# Fitting a minibinder to an archaeal NusA-like factor

The binder covers a mixed surface on the archaeal NusA-like transcription termination signal-binding factor. Exposed leucines lie beside charged side chains, and a loop bearing phenylalanine, proline and tyrosine leads toward a helix at the other side. All structures and binding effects here are computed estimates, which only experiments could confirm.

Target sequence: MMEKQKTVYDLELIKIINLFENITKARVKDAFYMKEVLTFIVFEGDMFKALGKNLVNLHRIEELLKKKVKIVEFNNDLVKFTANLIFPYKVKSITVEDKIVTIIDDDTKTKGLIIGAKAQNLRQYESVVKKYFDIEEIKVV

Starting binder, 64 residues: MTKEEIEYNILLLKHQRDLYKRQYAEVKASGGDSNDEIGETSSELEDMIEFVSKQIAKEEAKLQ

The two are predicted to dock like this:
Amino acid sequence: MMEKQKTVYDLELIKIINLFENITKARVKDAFYMKEVLTFIVFEGDMFKALGKNLVNLHRIEELLKKKVKIVEFNNDLVKFTANLIFPYKVKSITVEDKIVTIIDDDTKTKGLIIGAKAQNLRQYESVVKKYFDIEEIKVV
Amino acid sequence: MTKEEIEYNILLLKHQRDLYKRQYAEVKASGGDSNDEIGETSSELEDMIEFVSKQIAKEEAKLQ
């Protein structure tokens, strides 16, 4: 059945999460790939544990898994989580109205990078945020 | 921001730039499956690397 294949895939991610938590002692909320970058969402307060002094934990995880790794700190505040997710880009403001998240910035280059070619990056950010928050869309203005 | 916070931000920015550089290398190496001559992903990654490089320089200047 199709579900058996999905279960095997989930087990691999579970093993990866366990390895991460054992090395870092950080609590992982979620793990998935975003443009072939293995992305860990860690609970609020665990970001420094996950990274380690001088990013030592982050680098060790990358070496052991032989994968590109990104760590994002979760926040129950939709605006704060969106801000964390779009690192390294810092924007003027992020607002929420009618299930629409609006990212606001004055710099055209920054906005272009957040959106990406064919809105590819923006759709990725939307997909991640939708995992935890009831939103319809993320816009950049 | 404190000096320690600035230094930590620089480390994170450098790691992010390394991620973009590794993605860029992979896009160039895998050109057989997609036409990156259209410039979509590789051009985007070049711009991202340049952006982060400038941010690193700005952060490093704060420590002077």
């Amino acid at each position: 059945m199709m579900e058996k294949q999905k279960t095997v895939y989930d087990l691999e991610l579970i093993k990866i999460i366990n390895l991460f938590e054992n090395i870092t002692k950080a609590r992982v909320k979620d793990a998935f790939y975003m443009k072939e970058v293995l992305t860990f969402i860690v609970f609020e307060g665990d970001m420094f544990k996950a990274l380690g002094k001088n990013l030592v934990n982050l680098h060790r995880i990358e070496e052991l898994l032989k994968k590109k790794v990104k760590i994002v700190e979760f926040n129950n505040d939709l605006v704060k989580f969106t801000a964390n997710l779009i690192f390294p880009y810092k924007v003027k403001s992020i607002t929420v109205e009618d299930k629409i998240v609006t990212i606001i910035d004055d710099d055209t280059k920054t906005k272009g990078l957040i959106i990406g070619a064919k809105a590819q990056n923006l759709r990725q950010y939307e997909s991640v945020v939708k995992k935890y928050f009831d939103i319809e869309e993320i816009k950049v203005v | 921001m404190t000096k320690e916070e600035i230094e930590y931000n620089i480390l994170l920015l450098k790691h992010q730039r390394d991620l973009y550089k590794r993605q860029y290398a992979e896009v160039k190496a895998s050109g057989g499956d997609s036409n990156d001559e259209i410039g979509e992903t590789s051009s985007e990654l070049e711009d991202m690397i340049e952006f982060v490089s400038k941010q690193i320089a700005k952060e490093e200047a704060k420590l002077q």

The binder's first helix meets target Leu51, Leu55, Glu62, Lys68, Phe87 and Pro88. A loop connects it to the second helix, which meets target Pro88, Tyr89, Lys109 and Leu113. Replacements are always in the binder, and each trial is built on, and compared with, the best design so far.

## The first helix and its neighbors

Problem 1. Leucine 11 to valine shortens a side chain resting against target Asn54 and Leu55. Is this bad news for binding?

Solution. Yes, predicted binding is far worse, and the binder has no reliable placement. Valine's shorter reach and poorer fit to helices may both matter.

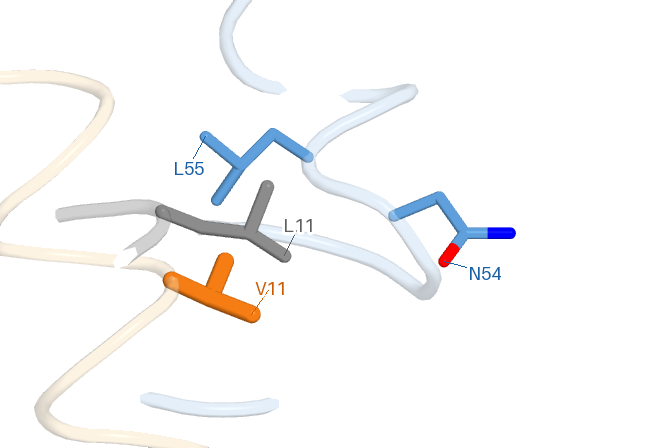
Leucine 11 to valine near target Asn54 and Leu55, with the old side chain gray, the new one orange and target residues blue. Only one of the repeated predictions is pictured each time, with dashes for its possible hydrogen bonds; the discussion ignores those that don't recur across predictions.

Problem 2. Glutamine 16 to isoleucine removes an amide lying against target Phe87 and Pro88. Good idea or bad idea?

Solution. Bad idea: modelled binding drops sharply, and the pose becomes uncertain. Even beside hydrophobic partners, this spot may need a flexible, polar side chain.

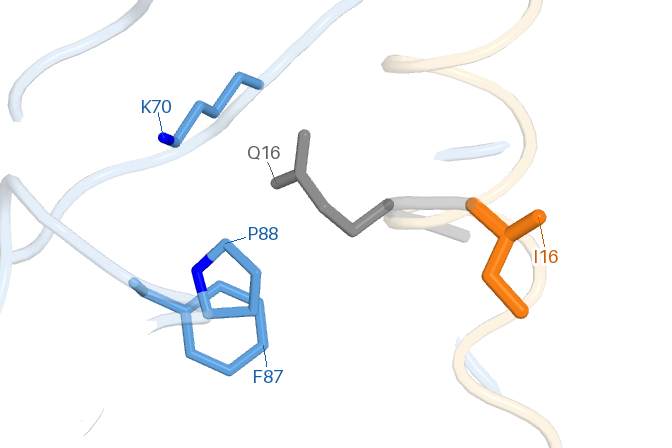
Glutamine 16 to isoleucine, overlaid on the earlier pose, with target Lys70, Phe87 and Pro88.

Problem 3. Tyrosine 8 to arginine and leucine 12 to phenylalanine alter the packing around target Leu51. Glutamine 23 to histidine and glutamate 26 to lysine alter partners of target Lys68. A help, a hindrance, or neither?

Solution. A large predicted hindrance, with no trustworthy pose. Turning a salt bridge into repulsion could contribute, but the replacements cannot be judged separately.

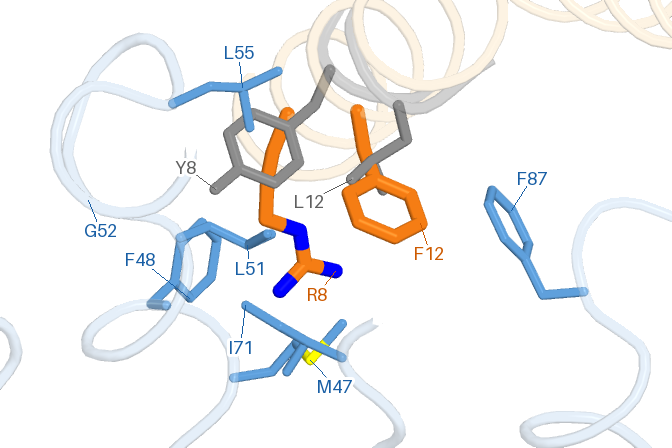
Leucine 12 to phenylalanine and tyrosine 8 to arginine, with target Phe48, Leu51, Leu55 and Phe87.

Problem 4. Binder Tyr8 touches target Phe48, Leu51 and Leu55 and hydrogen-bonds to the Gly52 backbone. Binder Glu40 has no steady partner, and Asp47 pairs with target Lys109. Are tyrosine 8 to phenylalanine, glutamate 40 to aspartate and aspartate 47 to asparagine bad news?

Solution. Yes, computed binding weakens. Binder Phe8 keeps only target Phe48 and Leu51, Asp40 grazes target Ala117, and Asn47 touches target Lys109 without a salt bridge. The lost polar interactions may account for the decline.

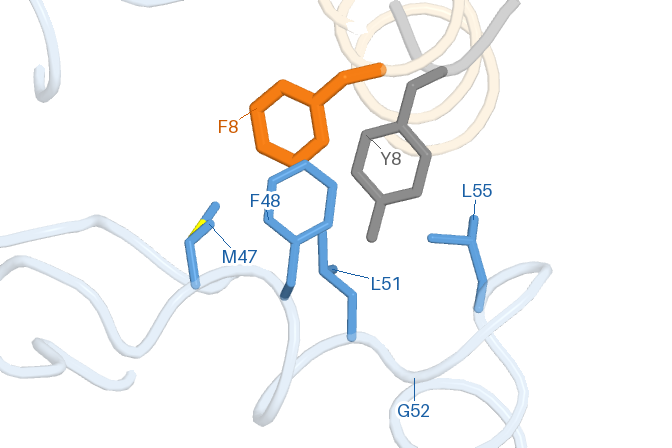
Tyrosine 8 to phenylalanine, with target Phe48, Leu51, Gly52 and Leu55.

Problem 5. Leucine 19 to valine trims a side chain lying along target Lys68. Good idea or bad?

Solution. Bad idea: expected affinity falls. Valine still reaches that lysine, but binder His15 loses its hydrogen bond to the target Val69 backbone, Gln16 leaves target Phe87, and Arg22 loses its salt bridge to target Glu62. The helix probably sits differently.

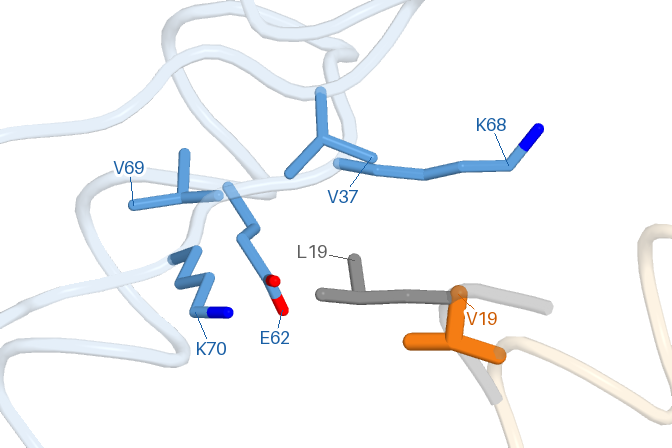
Leucine 19 to valine, with target Glu62, Lys68 and Val69.

Problem 6. Tyrosine 8 to phenylalanine, beside target Leu51, now accompanies tyrosine 20 to tryptophan and valine 52 to isoleucine, both on target Pro88. Methionine 48 to phenylalanine changes a residue grazing target Tyr89 and Leu113. What is the verdict?

Solution. A severe hindrance to predicted binding. No dependable pose emerges, perhaps because the larger side chains crowd the target loop.

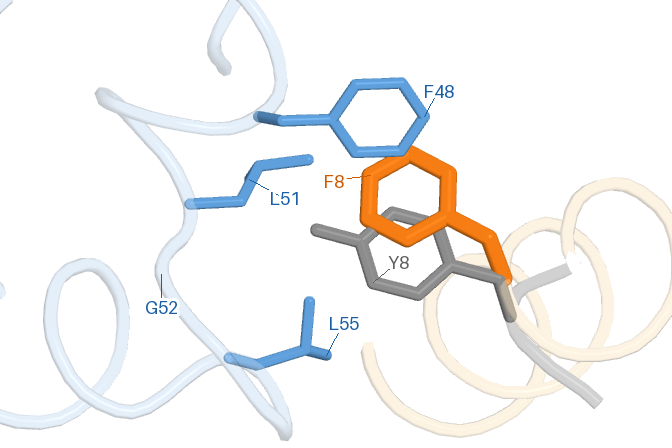
Tyrosine 8 to phenylalanine, with target Phe48, Leu51 and Leu55.

## The second helix and the flanking contacts

Problem 7. Glutamate 44 to phenylalanine puts a ring where the binder brushes target Leu113, Gly116 and Ala117. Is that bad news?

Solution. Yes, modelled binding is much poorer, and the placement is unresolved. There may be too little room for a rigid ring. The starting design remains the best design so far.

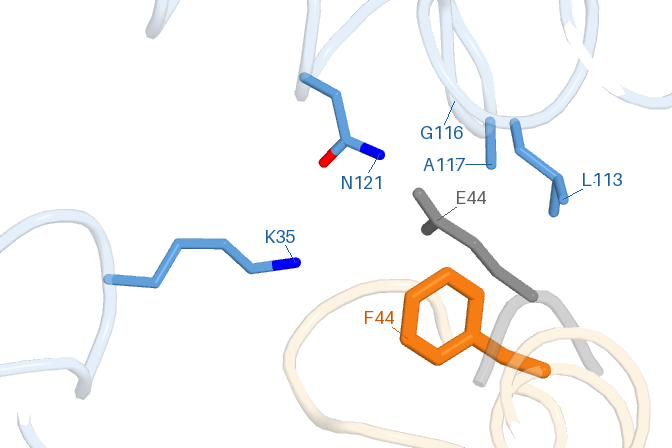
Glutamate 44 to phenylalanine, with target Leu113, Gly116 and Ala117.

Problem 8. Phenylalanine 51 to tyrosine adds a hydroxyl to a ring seated against target Tyr89 and Leu113. Good idea or bad?

Solution. Good idea: predicted affinity rises greatly, and the replacement is kept. Tyrosine preserves the packing, reaches target Thr110 and hydrogen-bonds to the target Lys90 backbone. This fuller fit apparently outweighs the loss of binder His15's bond to target Val69.

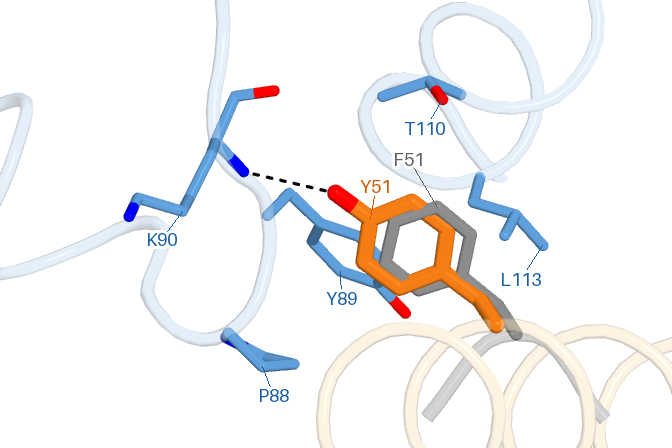
Phenylalanine 51 to tyrosine, with target Tyr89, Lys90, Thr110 and Leu113.

Problem 9. Binder Arg22 pairs with target Glu62 and, like Gln23, leans on target Lys68, while binder Val52 touches target Pro88. Do arginine 22 to lysine, glutamine 23 to asparagine and valine 52 to leucine help, hinder, or neither?

Solution. They hinder computed binding. Binder Lys22 has no stable partner, and Asn23 only skims target Lys68. Binder Leu52 stays on target Pro88, but Gln16 and Tyr20 of the binder lose it. Preserving charge and polarity seems insufficient when reach and shape change.

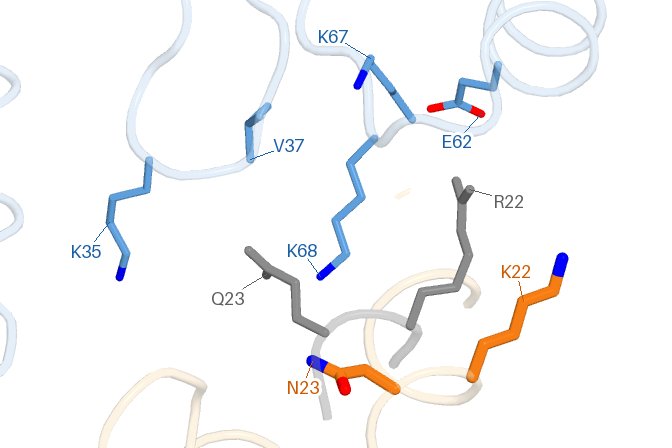
Glutamine 23 to asparagine and arginine 22 to lysine, with target Glu62 and Lys68.

Problem 10. Isoleucine 38 to valine shrinks a loop residue in faint contact with target Lys35 and Gln120. Bad news?

Solution. No, neither good nor bad: predicted binding is about the same, and the replacement is not kept. Valine makes no lasting contact, suggesting that those touches contribute little.

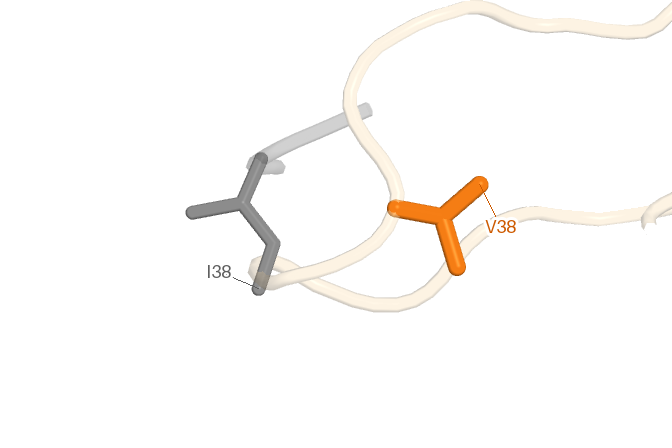
Isoleucine 38 to valine, with the old binder overlaid on the new pose and no target residue near enough to draw.

Problem 11. Leucine 11 to tyrosine, glycine 39 to glutamate and valine 52 to glutamine change residues that respectively touch target Leu55, graze Gln120 and touch Pro88. Good idea or bad?

Solution. Bad idea: expected binding falls steeply, and the binder adopts another pose. Its Tyr11 meets target Leu58, Glu62 and Val69, bonding to the Val69 backbone. Its Gln52 hydrogen-bonds to target Tyr89, while its Glu39 finds no steady partner. The new bonds apparently cannot make up for the original fit.

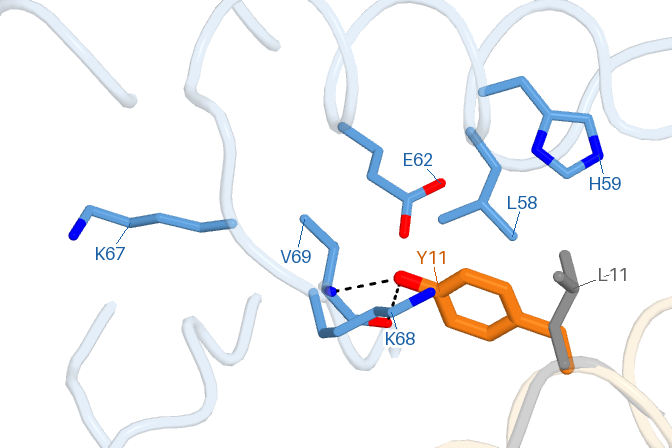
Leucine 11 to tyrosine, with the old binder overlaid on the new pose, near target Leu58, Glu62 and Val69.

Problem 12. Tyrosine 8 to glutamine removes a ring from target Phe48 and Leu51, and glycine 39 to serine falls near target Gln120. Aspartate 47 to glutamate lengthens the partner of target Lys109, and tyrosine 51 to isoleucine replaces the residue bonded to target Lys90. Your verdict?

Solution. Neither help nor hindrance: modelled binding roughly holds, and nothing is kept. Binder Gln8 retains target Leu51, Ser39 is free, and Glu47 touches target Lys109 without a salt bridge. Binder Ile51 lies against target Tyr89, Lys109 and Thr110. New packing elsewhere, including binder Met48 on target Leu113, may offset the missing hydrogen bond.

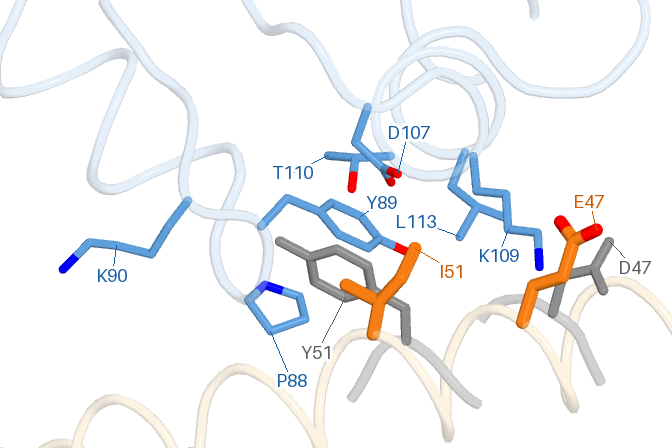
Tyrosine 51 to isoleucine and aspartate 47 to glutamate, with target Tyr89, Lys90, Lys109 and Thr110.

## The connecting loop and the helices on either side

Problem 13. Glutamate 40 to tyrosine changes a loop residue now touching target Lys35. Glutamine 55 to glutamate and glutamate 59 to aspartate change residues skimming target Lys90. Is this bad news?

Solution. No, it is good news for predicted binding, and all three carry forward. Binder Tyr40 rests on target Lys35, Glu55 still skims target Lys90, and Asp59 has no steady contact. Binder His15 regains its bond to target Val69, and Gln16 gains one to target Lys70. Better overall seating is plausible, though no single replacement can take credit.

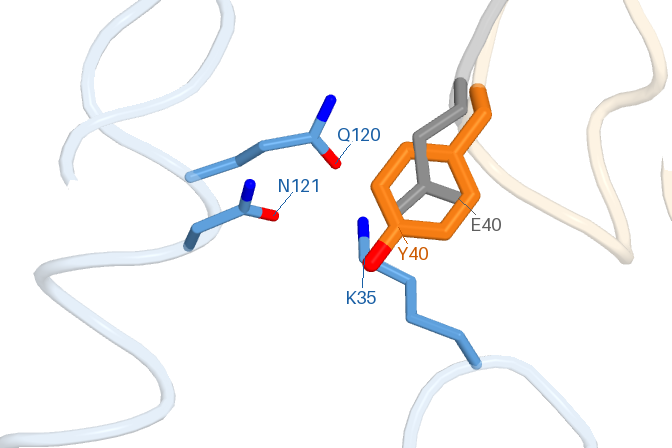
Glutamate 40 to tyrosine, with target Lys35, Gln120 and Asn121.

Problem 14. Binder Leu13 touches target Phe87 and Pro88, Glu50 is unpartnered, and Tyr51 bonds to target Lys90. Leucine 13 to arginine, glutamate 50 to lysine and tyrosine 51 to phenylalanine: good idea or bad?

Solution. Bad idea: computed affinity drops greatly. Binder Arg13 keeps the packing and bonds to the target Pro88 backbone, Lys50 remains unpartnered, and Phe51 packs without its hydrogen bond. Bonds to target Val69, Lys70 and Tyr89 also vanish. Given trial 8, the missing hydroxyl is a likely contributor.

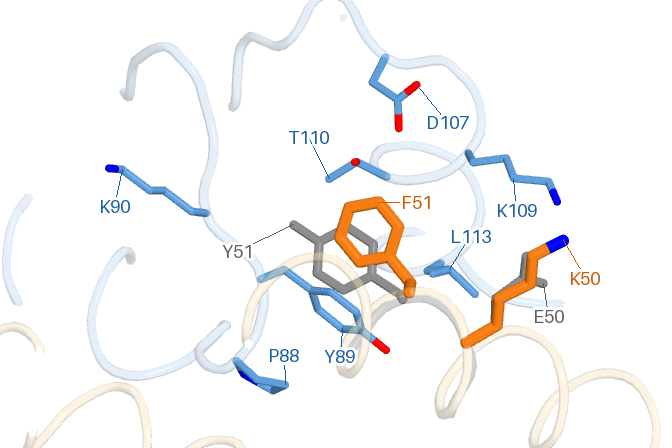
Tyrosine 51 to phenylalanine and glutamate 50 to lysine, with target Tyr89, Lys90, Lys109 and Leu113.

Problem 15. Binder Tyr8 touches target Phe48 and Leu51, and Asp18 has no steady partner. Binder Tyr20 touches target Pro88 and bonds to Tyr89, while binder Ile38 brushes target Lys35 and Glu36. What is the verdict on tyrosine 8 to leucine, aspartate 18 to asparagine, tyrosine 20 to glutamate and isoleucine 38 to valine?

Solution. A help to modelled binding, and all four are kept. Binder Leu8 retains target Leu51, Val38 brushes the same partners, and Asn18 and Glu20 make no steady contact. These local changes do not explain the gain. It may arise elsewhere: binder Leu19 reaches target Val37, Gln23 bonds to target Glu36, and Tyr40 settles against target Asn121.

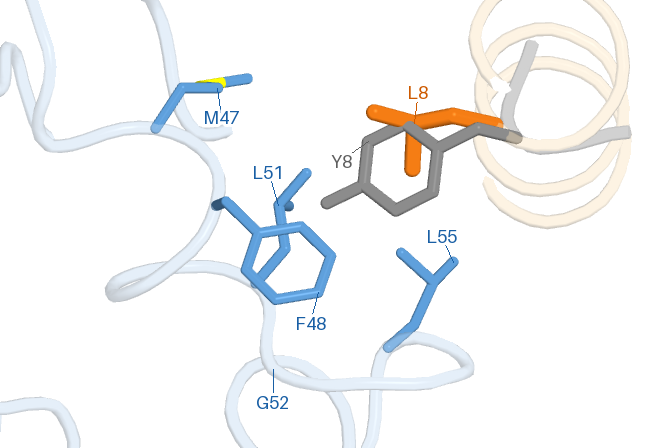
Tyrosine 8 to leucine, with target Phe48, Leu51 and Leu55.

Problem 16. Leucine 8 to aspartate puts charge by target Leu51, and glutamate 26 to tryptophan replaces an acid near target Glu36 that pairs with Lys68. Glutamate 37 to aspartate and aspartate 47 to glycine alter light contacts around target Glu36 and Leu113, respectively. Bad news?

Solution. Yes, predicted binding is far weaker. Binder Asp8 and Leu12 both lose target Leu51, and Trp26 rests on target Glu36 with no salt bridge. Binder Asp37 and Gly47 remain marginal. Lost packing, lost charge pairing and a helix-loosening glycine could all contribute.

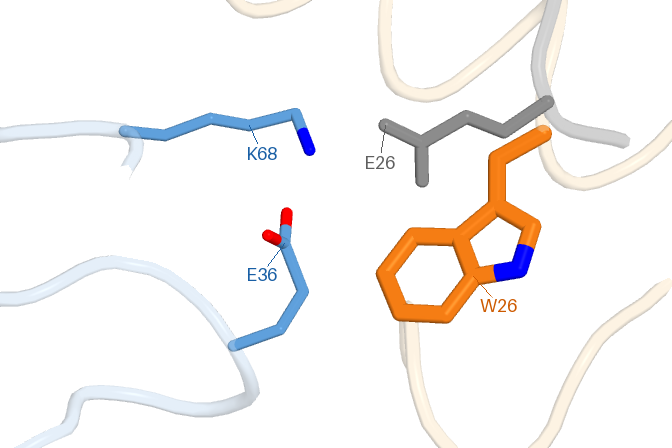
Glutamate 26 to tryptophan, with target Glu36 and Lys68.

Problem 17. Binder Leu13 touches target Phe87, Gln23 contacts target Glu36 and Lys68, and Tyr40 contacts target Lys35 and Asn121. Leucine 13 to asparagine, glutamine 23 to leucine and tyrosine 40 to arginine: good idea or bad?

Solution. Bad idea: expected affinity declines. Binder Asn13 only grazes target Phe87 and Pro88, and Leu23 keeps target Lys68 but cannot bond to Glu36. Binder Arg40 bonds to target Asn121 and the Leu113 backbone, apparently too little compensation.

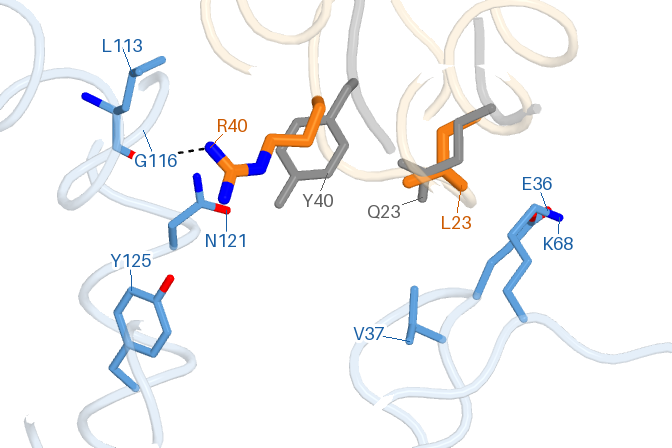
Tyrosine 40 to arginine and glutamine 23 to leucine, with target Glu36, Lys68, Leu113 and Asn121.

Problem 18. Asparagine 9 to tyrosine lies by target Phe87 and Lys90, glutamate 37 to phenylalanine and valine 38 to isoleucine by target Lys35 and Glu36, and glutamate 44 to leucine by target Ala117 and Gln120. All the old contacts are faint. Help, hindrance, or neither?

Solution. A large hindrance to computed binding. Binder Tyr9 presses against target Phe87 and Lys90, but the other contacts stay faint. Binder Leu19 leaves target Val37, and hydrogen bonds to target Glu36 and Gln120 disappear. Added hydrophobic bulk may disturb the seating.

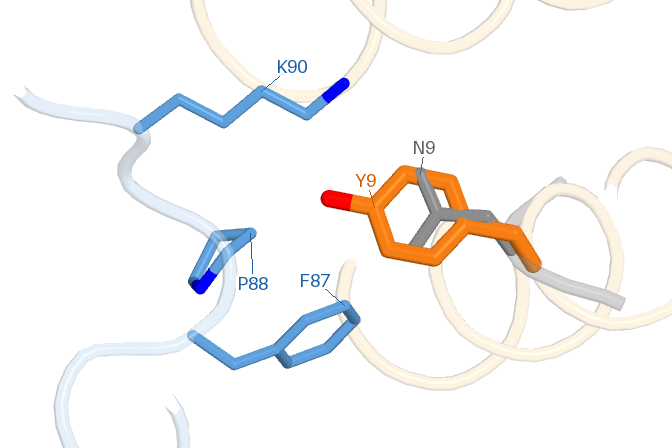
Asparagine 9 to tyrosine, with target Phe87, Pro88 and Lys90.

## The whole interface

The best design overall comes from trial 15 and includes the replacements from trials 8 and 13. Its predicted binding is far better than the start's, and its interface is modelled with confidence.

Final binder: MTKEEIELNILLLKHQRNLEKRQYAEVKASGGDSNDEVGYTSSELEDMIEYVSKEIAKDEAKLQ

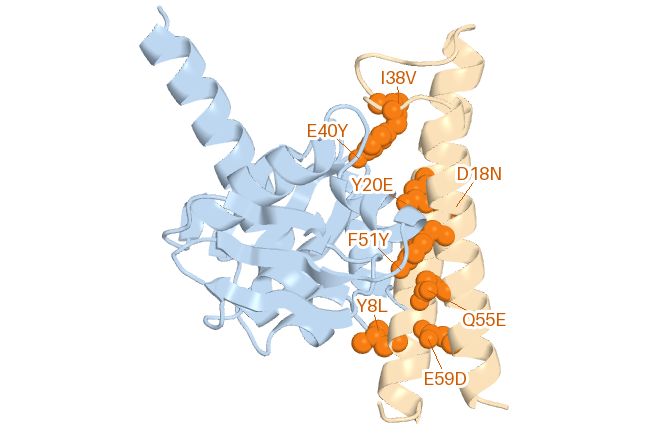
The final complex, with the target pale blue, the binder pale orange and side chains that differ from the start as orange spheres.

On the binder's first helix, the predictions favor leucines at 8, 11, 12 and 13 over target Leu51, Leu55 and Phe87, glutamine at 16 against target Pro88, and leucine at 19 against target Val37 and Lys68. Single replacements support the choices at 11, 16 and 19. Polar partners complete this face, though the evidence for each is less direct: binder His15 and Arg22 for target Glu62, binder Gln23 for target Glu36, and binder Glu26 for target Lys68.

On the second helix, the clearest predicted preference is tyrosine over phenylalanine at 51, packing among target Tyr89, Thr110 and Leu113 while bonding to the Lys90 backbone. Nearby, binder Val52 covers target Pro88 and binder Glu50 pairs with target Lys109. In the binder's loop, the Gly39 backbone bonds to target Gln120, and Tyr40 to target Asn121.

The predictions disfavor valine at binder positions 11 and 19, isoleucine at 16 and phenylalanine at 44. Combined replacements also caution against charge at 8, shortening 22 and 23, removing the acid at 26 and enlarging 52. A new local contact is worth pursuing only if the rest of the binder stays well seated.